Side-chain swaps in an antibody Fv against an ABM domain-containing protein

The target is an ABM domain-containing protein with this sequence: MTTGTTTTVELTRFKVPADRADELLQARPAMIADFRADREGFLDAQLIRVDDETWLDVVWWRSSEDFAASREKGANLPGIKAFFAPIAELVSAEEGVTSDHIPGREISPPPVR

The site is a stretch of strands together with the helices and loops beside them, a surface that mixes hydrophobic and charged side chains. The binder is an antibody Fv, which starts as: VH: QVQLQESGPGLVKPSETLSLTCTVSGFSDNVLSWHWVRQAPGKGLEWLGVIDGFGVKFYNTPFTSRLTISVDTSKNQFSLKLSSVTAADTAVYYCARVLEIGEVHWGQGTLVTVSS VL: EIVLTQSPDFQSVTPKEKVTITCRASQSVGAYFHWYQQKPDQSPKLLIKHATTLDSGIPSRFSGSGSGTDFTLTINSLEAEDAATYYCQQSYQPPLTFGQGTKLEIK

Modelled complex:
């Protein structure tokens, strides 16, 4: 019985004109809410600003099939449409699978005992 | 070597649906977006629509009710259906792909004539 | 919709001359702006991307300048093979639009 689990990772690099960066950021919470509600297999996402107009969106999926199903739906919901509106160009789009996962370090005081 | 080729009937009757397929010869690669563009005889280029890497579709405004664009990624095929055609839809139809490295590749184009 | 207006519509030019084609956008498109060349019975060919960057394999006699709303394609020392129709195109936002075209003929 295998103990390791791989996840599918979507890496999308894109251009947003600098004067529309705030629009992109303001639309992100509603886009994530729509993904959580409508995209089976959506796990997590992190939006990264690489420079003034270049962004990288990293999205974790349960499987490649779940990611493909999401792409087929496209911008079917208002939050998703609003997030994509300021994107002028795709720079690259990649799909990968995780080879490992090293859990994040929790930052809290140790319990007193 | 990547080549894009549009295919479909060259003659379509008025009120029917124009259907085209863009087929890639060669190995599949990372595609950022797929576009359809047309050019009526003696006229300029007219952008019809796109499917991007997010699966988002945008159609040019005059076509939103008549145009359907789809991609079958397993076959590297990009398709167009335009319903309720008239003589004004007579044009050379091009597919185009935007690739991972920012390259744009155009198909050779196919003439579609709408006539009785 | 962003309207791109090219000037001139048509130009007959002697080889080795400098040619300038302009394109004005109805609103700012930043540098999300490109130039295409189309020869008779051929598909469009990308010349210049993002206003100023020559696409791979394009001769250095072609150059682009401008940003925002006003853009220029320049051909320094025109060659006979440059007889074509030239289109500007914006990628700032959908719908993507082209200029009406500038046809160059060579004597």
């Amino acid at each position: 019985m295998t103990t390791g689990t791989t996840t599918t990772v979507e890496l999308t690099r894109f251009k947003v004109p600098a004067d529309r960066a705030d629009e992109l950021l303001q639309a992100r919470p509603a886009m994530i809410a729509d993904f959580r509600a409508d995209r089976e297999g959506f796990l997590d996402a992190q939006l990264i600003r690489v420079d003034d107009e270049t962004w990288l969106d990293v999205v974790w999926w349960r499987s490649s099939e779940d990611f493909a199903a999401s792409r087929e739906k496209g911008a079917n919901l208002p939050g998703i449409k609003a997030f994509f509106a300021p994107i002028a160009e795709l720079v690259s789009a990649e799909e990968g699978v995780t080879s490992d996962h090293i859990p994040g370090r929790e930052i809290s005081p140790p319990p007193v005992r | 070597q990547v080549q894009l080729q549009e295919s479909g009937p060259g003659l379509v009757k008025p009120s029917e649906t124009l259907s085209l397929t863009c087929t890639v010869s060669g190995f599949s690669d990372n595609v950022l977006s797929w576009h359809w563009v047309r050019q009526a005889p003696g006229k300029g280029l007219e952008w019809l629509g796109v499917i991007d890497g997010f699966g988002v579709k945008f159609y040019n405004t005059p076509f939103t009710s008549r145009l359907t664009i789809s991609v079958d990624t397993s076959k590297n095929q990009f398709s167009l259906k335009l319903s309720s055609v008239t003589a004004a839809d007579t044009a050379v139809y091009y597919c185009a792909r935007v690739l991972e490295i920012g390259e744009v590749h155009w198909g050779q184009g196919t003439l579609v004539t709408v006539s009785s | 919709e962003i309207v791109l207006t090219q000037s001139p519509d048509f130009q007959s030019v002697t080889p080795k001359e400098k040619v300038t084609i302009t394109c004005r956008a109805s609103q700012s498109v930043g540098a999300y702006f490109h130039w295409y060349q189309q020869k008779p019975d051929q598909s469009p060919k990308l010349l210049i991307k993002h206003a100023t960057t020559l696409d791979s394999g394009i001769p250095s006699r072609f150059s682009g300048s401008g940003s925002g709303t006003d853009f220029t394609l320049t051909i320094n020392s025109l060659e006979a093979e440059d007889a074509a129709t030239y289109y500007c195109q914006q990628s700032y936002q959908p719908p993507l639009t082209f200029g009406q075209g500038t046809k160059l003929e060579i004597k």

All structures and binding changes here are computed, not measured in a laboratory. Binder residues are marked VH or VL, and all others belong to the target. Numbering runs sequentially along each chain rather than by an antibody scheme. Each round makes its swaps on the parent, the best design so far, and is compared with it.

1. What happens when VH G55R is paired with VL Y92F? Predicted affinity falls, and the parent stays. In the parent, VH G55 in CDR-H2 only grazes target R71 and G74, while VL Y92 in CDR-L3 rests against P17. One swap adds a long, positive side chain and the other removes a hydroxyl. The variant cannot be placed reliably on the target, and the loss cannot be assigned to either swap.

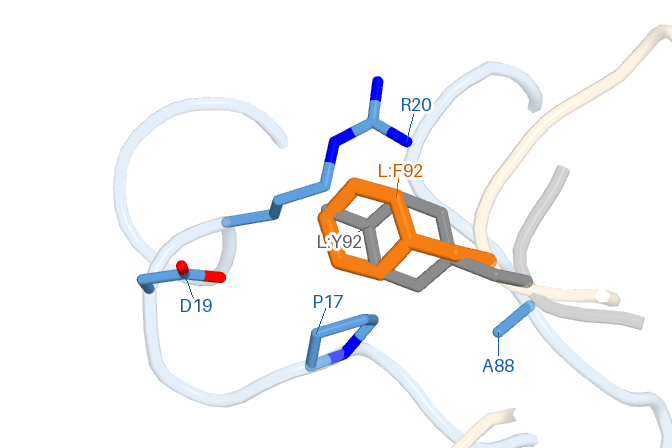
VL Y92F near target P17, D19, R20 and A88, with the old side chain in gray, the new one in orange and the target's residues in blue. Dashes in these pictures mark polar contacts in a single prediction; only those that persist from model to model count as bonds in the text.

2. How does VH E100Y, in CDR-H3, fare? It brings a large predicted loss and is dropped. The glutamate lies against target S92 and hydrogen-bonds to the backbone of A93, though it also sits near the like charge of E94. The tyrosine variant has no dependable pose. The backbone bond, or the fit of the slimmer side chain, probably matters more than relief from that repulsion.

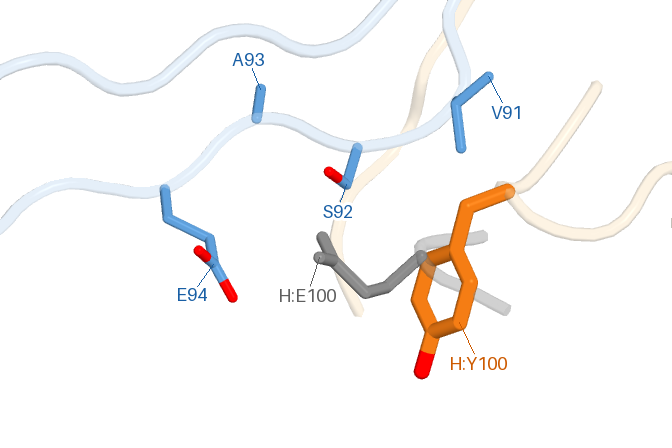
VH E100Y beside target V91, S92, A93 and E94.

3. What does VL Y32Q do in CDR-L1? Predicted affinity falls sharply, so the tyrosine stays. It lies against target K15, P17, E53, A88 and E89 and hydrogen-bonds to E53. The variant's placement is uncertain, but glutamine, although able to form hydrogen bonds, presumably cannot cover this patch as a broad aromatic ring does.

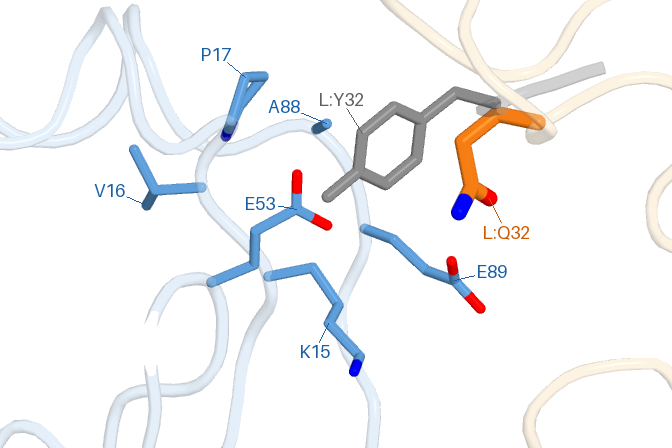
VL Y32Q among target K15, P17, E53, A88 and E89.

4. Does VH W34D, in CDR-H1, make a difference? Predicted affinity is about unchanged, and the parent is kept. Neither tryptophan nor aspartate makes a lasting contact with the target, which may be why so drastic a swap matters so little at the interface. Elsewhere, the hydrogen bond from VL S91 to target E89 disappears at no evident cost.

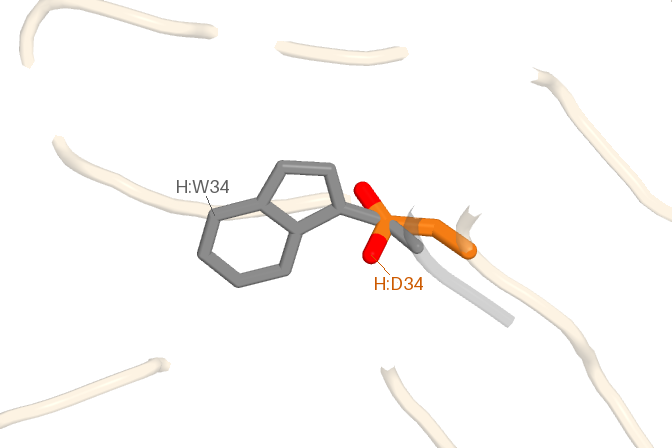
VH W34D, with no target residue close enough to be drawn.

5. What comes of combining VL Y32N and VL S91R? The pair is expected to hurt badly and is not kept. It replaces both the ring that spans the patch around target P17 and the CDR-L3 serine that hydrogen-bonds to E89. Arginine could in principle pair with E89, but no trustworthy pose emerges to show this. Losing the ring may be enough, as in round 3, though the two effects cannot be separated.

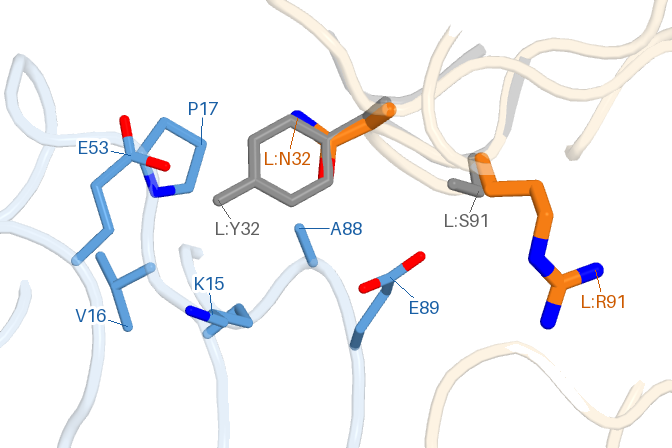
VL Y32N and VL S91R, laid onto the parent's pose, near target K15, P17, E53 and E89.

6. And VH D52N together with VH K57D, both in CDR-H2? Predicted affinity rises sharply, and this variant becomes the parent. VH D52 only brushed target L90, whereas the neutral asparagine settles against it. VH K57 had no steady partner, whereas the aspartate forms a salt bridge and a backbone hydrogen bond with target K81. Nearby, VH F58 now meets K81 and F84, and VH F54 gains F67 while losing I87. The bond from VL S91 to E89 also goes. Removing a charge beside a leucine and offering an acid to a lysine both make chemical sense, but this round cannot divide the credit.

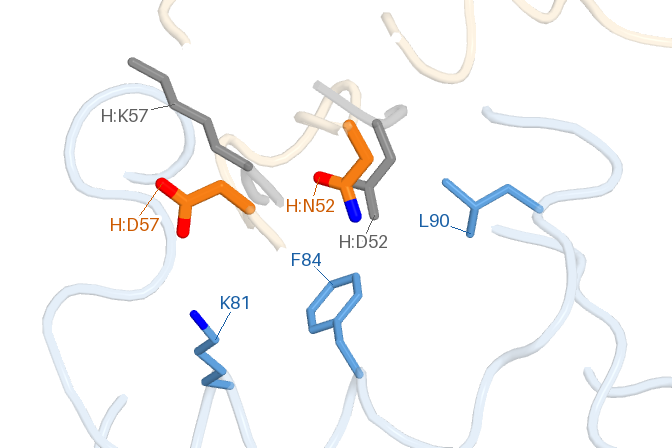
VH D52N and VH K57D with target K81, F84 and L90.

7. What is the effect of VL Y92D? The result is a large predicted loss, and the parent stands. In this parent, the tyrosine leans on target P17 and R20 and hydrogen-bonds to D19. The variant finds no reliable pose. A short carboxylate would plausibly give up the packing against P17 while bringing a negative charge toward D19.

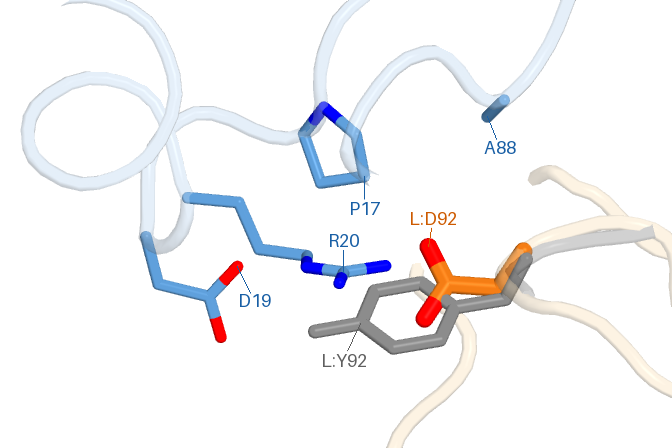
VL Y92D, laid onto the parent's pose, near target P17, D19 and R20.

8. How do two glutamates, VH G53E and VL Y32E, work out? Predicted affinity falls steeply, and neither is carried forward. VH G53 in CDR-H2 only skims target R71, while VL Y32 covers K15, P17 and A88 and bonds to E53. With no clear placement for the variant, the cause is uncertain. An acid facing E53 in place of the ring is a likely contributor, but the VH swap may matter too.

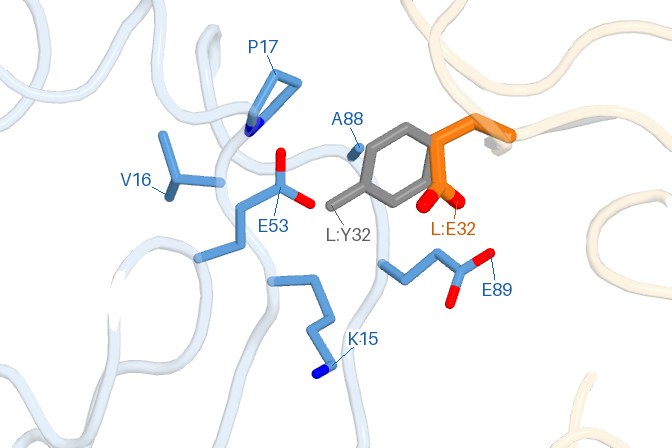
VL Y32E, laid onto the parent's pose, near target K15, P17, E53 and E89.

9. What follows from VH G55E with VH F58N? Together they are expected to hurt a great deal, so the parent remains. Like the glycine before it, VH E55 makes only glancing contacts, now including the acidic target E72. VH F58 lay against K81, F84 and A85, but the asparagine holds on to none of them. VH D57 also loses both its bonds to K81, and VH F54 leaves F67. The ring may brace this part of CDR-H2, though repulsion from E72 could share the blame.

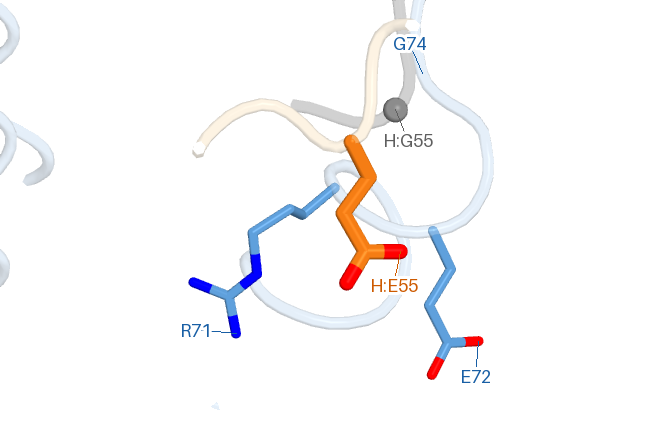
VH G55E near target R71, E72 and G74.

10. What about VH G55R alone? It gives a predicted gain and joins the parent. Where glycine only skirted target R71, G74 and A75, arginine reaches E72, lying against it and forming a salt bridge. The same swap was part of the predicted loss in round 1, but there it came with VL Y92F and on a different parent, and either difference could explain the contrast.

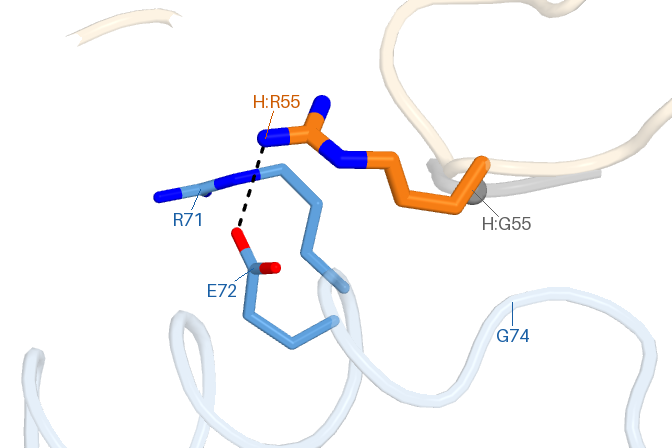
VH G55R near target R71, E72 and G74.

11. How does the design respond to VH G53V? Predicted affinity rises, and the valine is carried forward. Glycine had a faint contact with target R71. Valine keeps it and adds equally faint ones with L90 and A93, while VH F54 loses F67. These contacts do not explain the gain well. Perhaps the branched side chain fills a little space or steadies the loop.

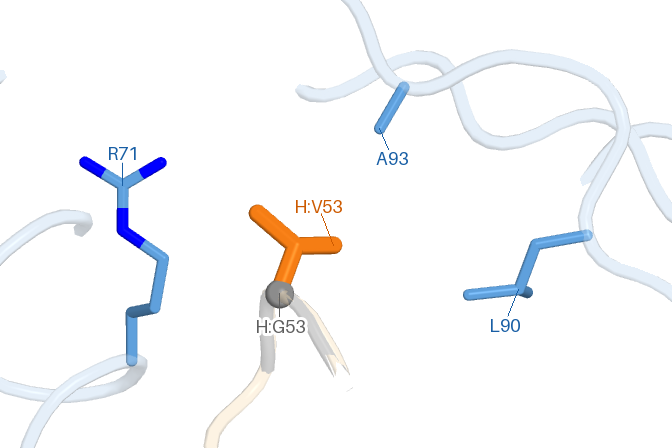
VH G53V near target R71, L90 and A93.

12. What does VH L32Y change in CDR-H1? Predicted affinity falls a long way, and the leucine is retained. Both side chains sit against the target strand at L90, V91 and S92. With tyrosine, however, VH E100 loses its contact with S92 and its hydrogen bond to the A93 backbone. The larger ring seems to displace that neighbour, and new packing of VL Y32 and VL H50 against E89 does not compensate.

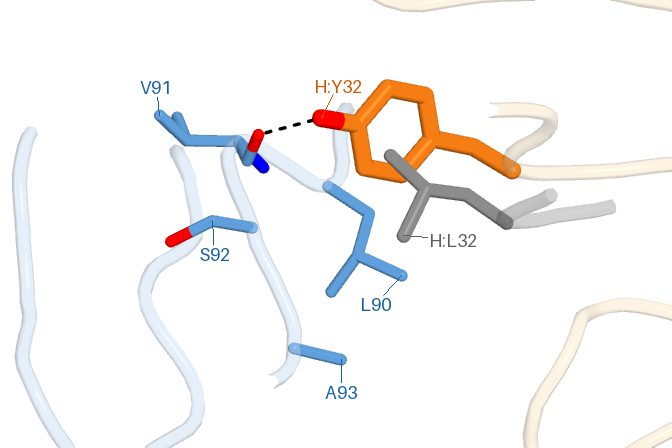
VH L32Y along target L90, V91, S92 and A93.

13. Where do VH V53Q and VH R55H lead? Predicted affinity stays about level, and the parent is unchanged. Glutamine rests on target A93, which valine only grazed. Histidine gives up the arginine's salt bridge with E72 but lies against R71 and E72, and VH F54 regains F67. The added packing may offset the lost charge pair, although neither swap is tested alone.

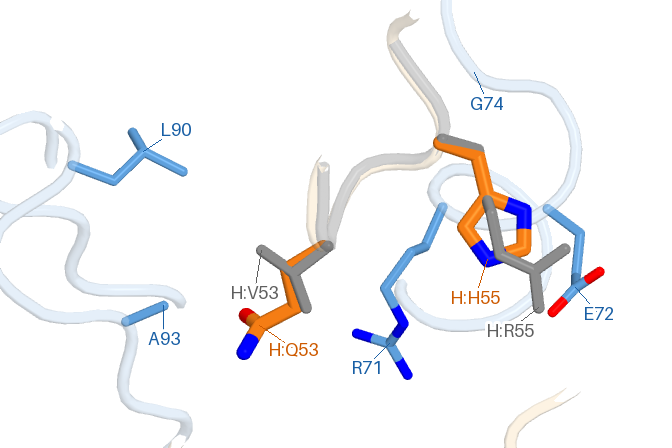
VH V53Q and VH R55H with target R71, E72, G74, L90 and A93.

14. How does VL Y92I compare with the parent? It is expected neither to help nor to hurt appreciably, so the tyrosine stays. Isoleucine keeps the contact with target P17 but loses those with D19 and R20, including the hydrogen bond, while VL H50 in CDR-L2 gains packing against E89. Set beside round 7, this suggests that nonpolar contact with P17 matters more than the hydroxyl. Phenylalanine would offer such contact too, so round 1 remains unexplained.

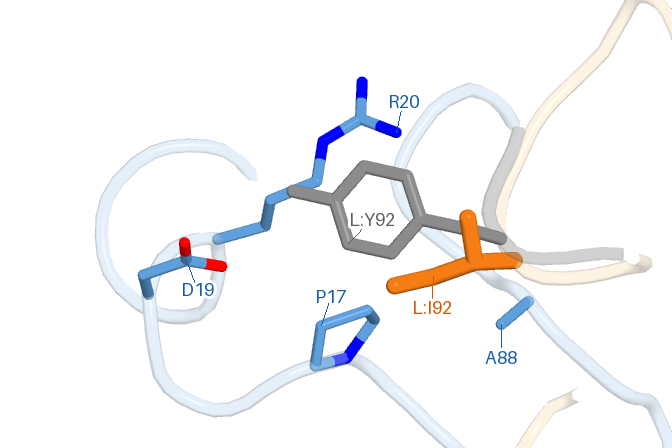
VL Y92I near target P17, D19, R20 and A88.

15. What results from VH R55D plus VL S91L? There is a predicted loss, and both are set aside. The aspartate sits against target G74, and the salt bridge with E72 is gone. The leucine, like the serine, hardly reaches A88. Elsewhere, VH F58 loses A85 and VL H50 gains packing against E89. Reversing the charge near E72 looks the likelier cause, but the pairing leaves that unproven.

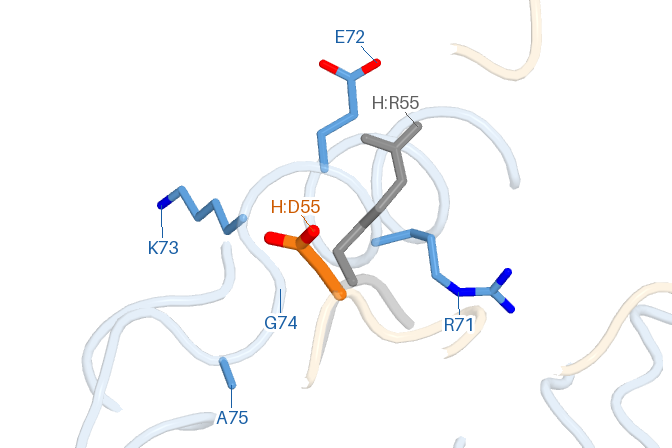
VH R55D near target R71, E72, K73, G74 and A75.

16. What happens with VH D57K? Predicted affinity falls, and the aspartate stays. Lysine finds no stable contact, the salt bridge and backbone hydrogen bond to target K81 vanish, and VH F58 slips off A85. Because VH N52 is still present, this round isolates VH position 57 and shows that the aspartate contributes in its own right, most likely by complementing K81.

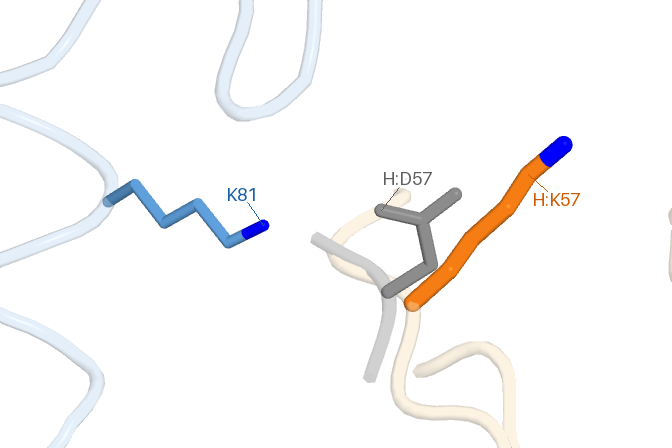
VH D57K beside target K81.

The best design overall is the one from round 11. It carries VH D52N, VH G53V, VH G55R and VH K57D, all in CDR-H2, and shows a large predicted gain over the start, with a confidently modelled interface. Its sequence is: VH: QVQLQESGPGLVKPSETLSLTCTVSGFSDNVLSWHWVRQAPGKGLEWLGVINVFRVDFYNTPFTSRLTISVDTSKNQFSLKLSSVTAADTAVYYCARVLEIGEVHWGQGTLVTVSS VL: EIVLTQSPDFQSVTPKEKVTITCRASQSVGAYFHWYQQKPDQSPKLLIKHATTLDSGIPSRFSGSGSGTDFTLTINSLEAEDAATYYCQQSYQPPLTFGQGTKLEIK

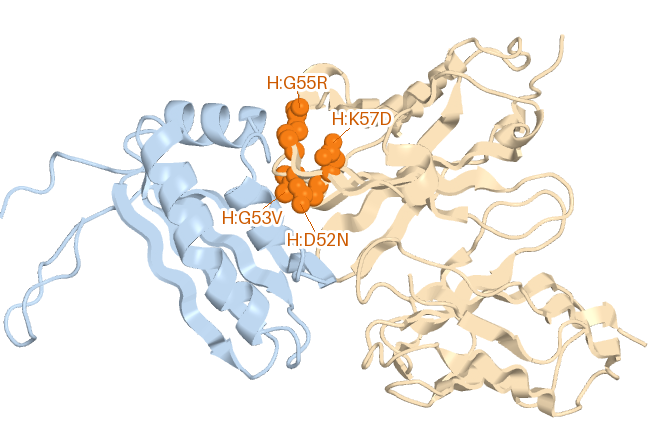
The whole final complex, with the target in pale blue, the binder in pale orange and the side chains that differ from the start as orange spheres.

What does this target want from a binder? The predictions favor a CDR-H2 with a hydrophobic centre and complementary charges around it. VH F54, VH V56 and VH F58 gather around target F84, while an acid at VH 57 pairs with K81 and an arginine at VH 55 pairs with E72. Valine is preferred to glycine at VH 53, and glutamine there with histidine at VH 55 does about as well. A neutral asparagine at VH 52 sits against L90, though its own contribution is untested.

Along the target strand, they favor leucine at VH 32 and a glutamate at VH 100 that can reach the A93 backbone. Around target P17, they favor tyrosine at VL 32, bonded to E53, and a side chain with nonpolar bulk, tyrosine or isoleucine, at VL 92.

The swaps expected to hurt are tyrosine at VH 32 or VH 100, lysine at VH 57, glutamine at VL 32 and aspartate at VL 92. On the weaker evidence of paired swaps, the predictions also argue against an acid at VH 55, other small polar residues at VL 32 and losing the ring at VH 58.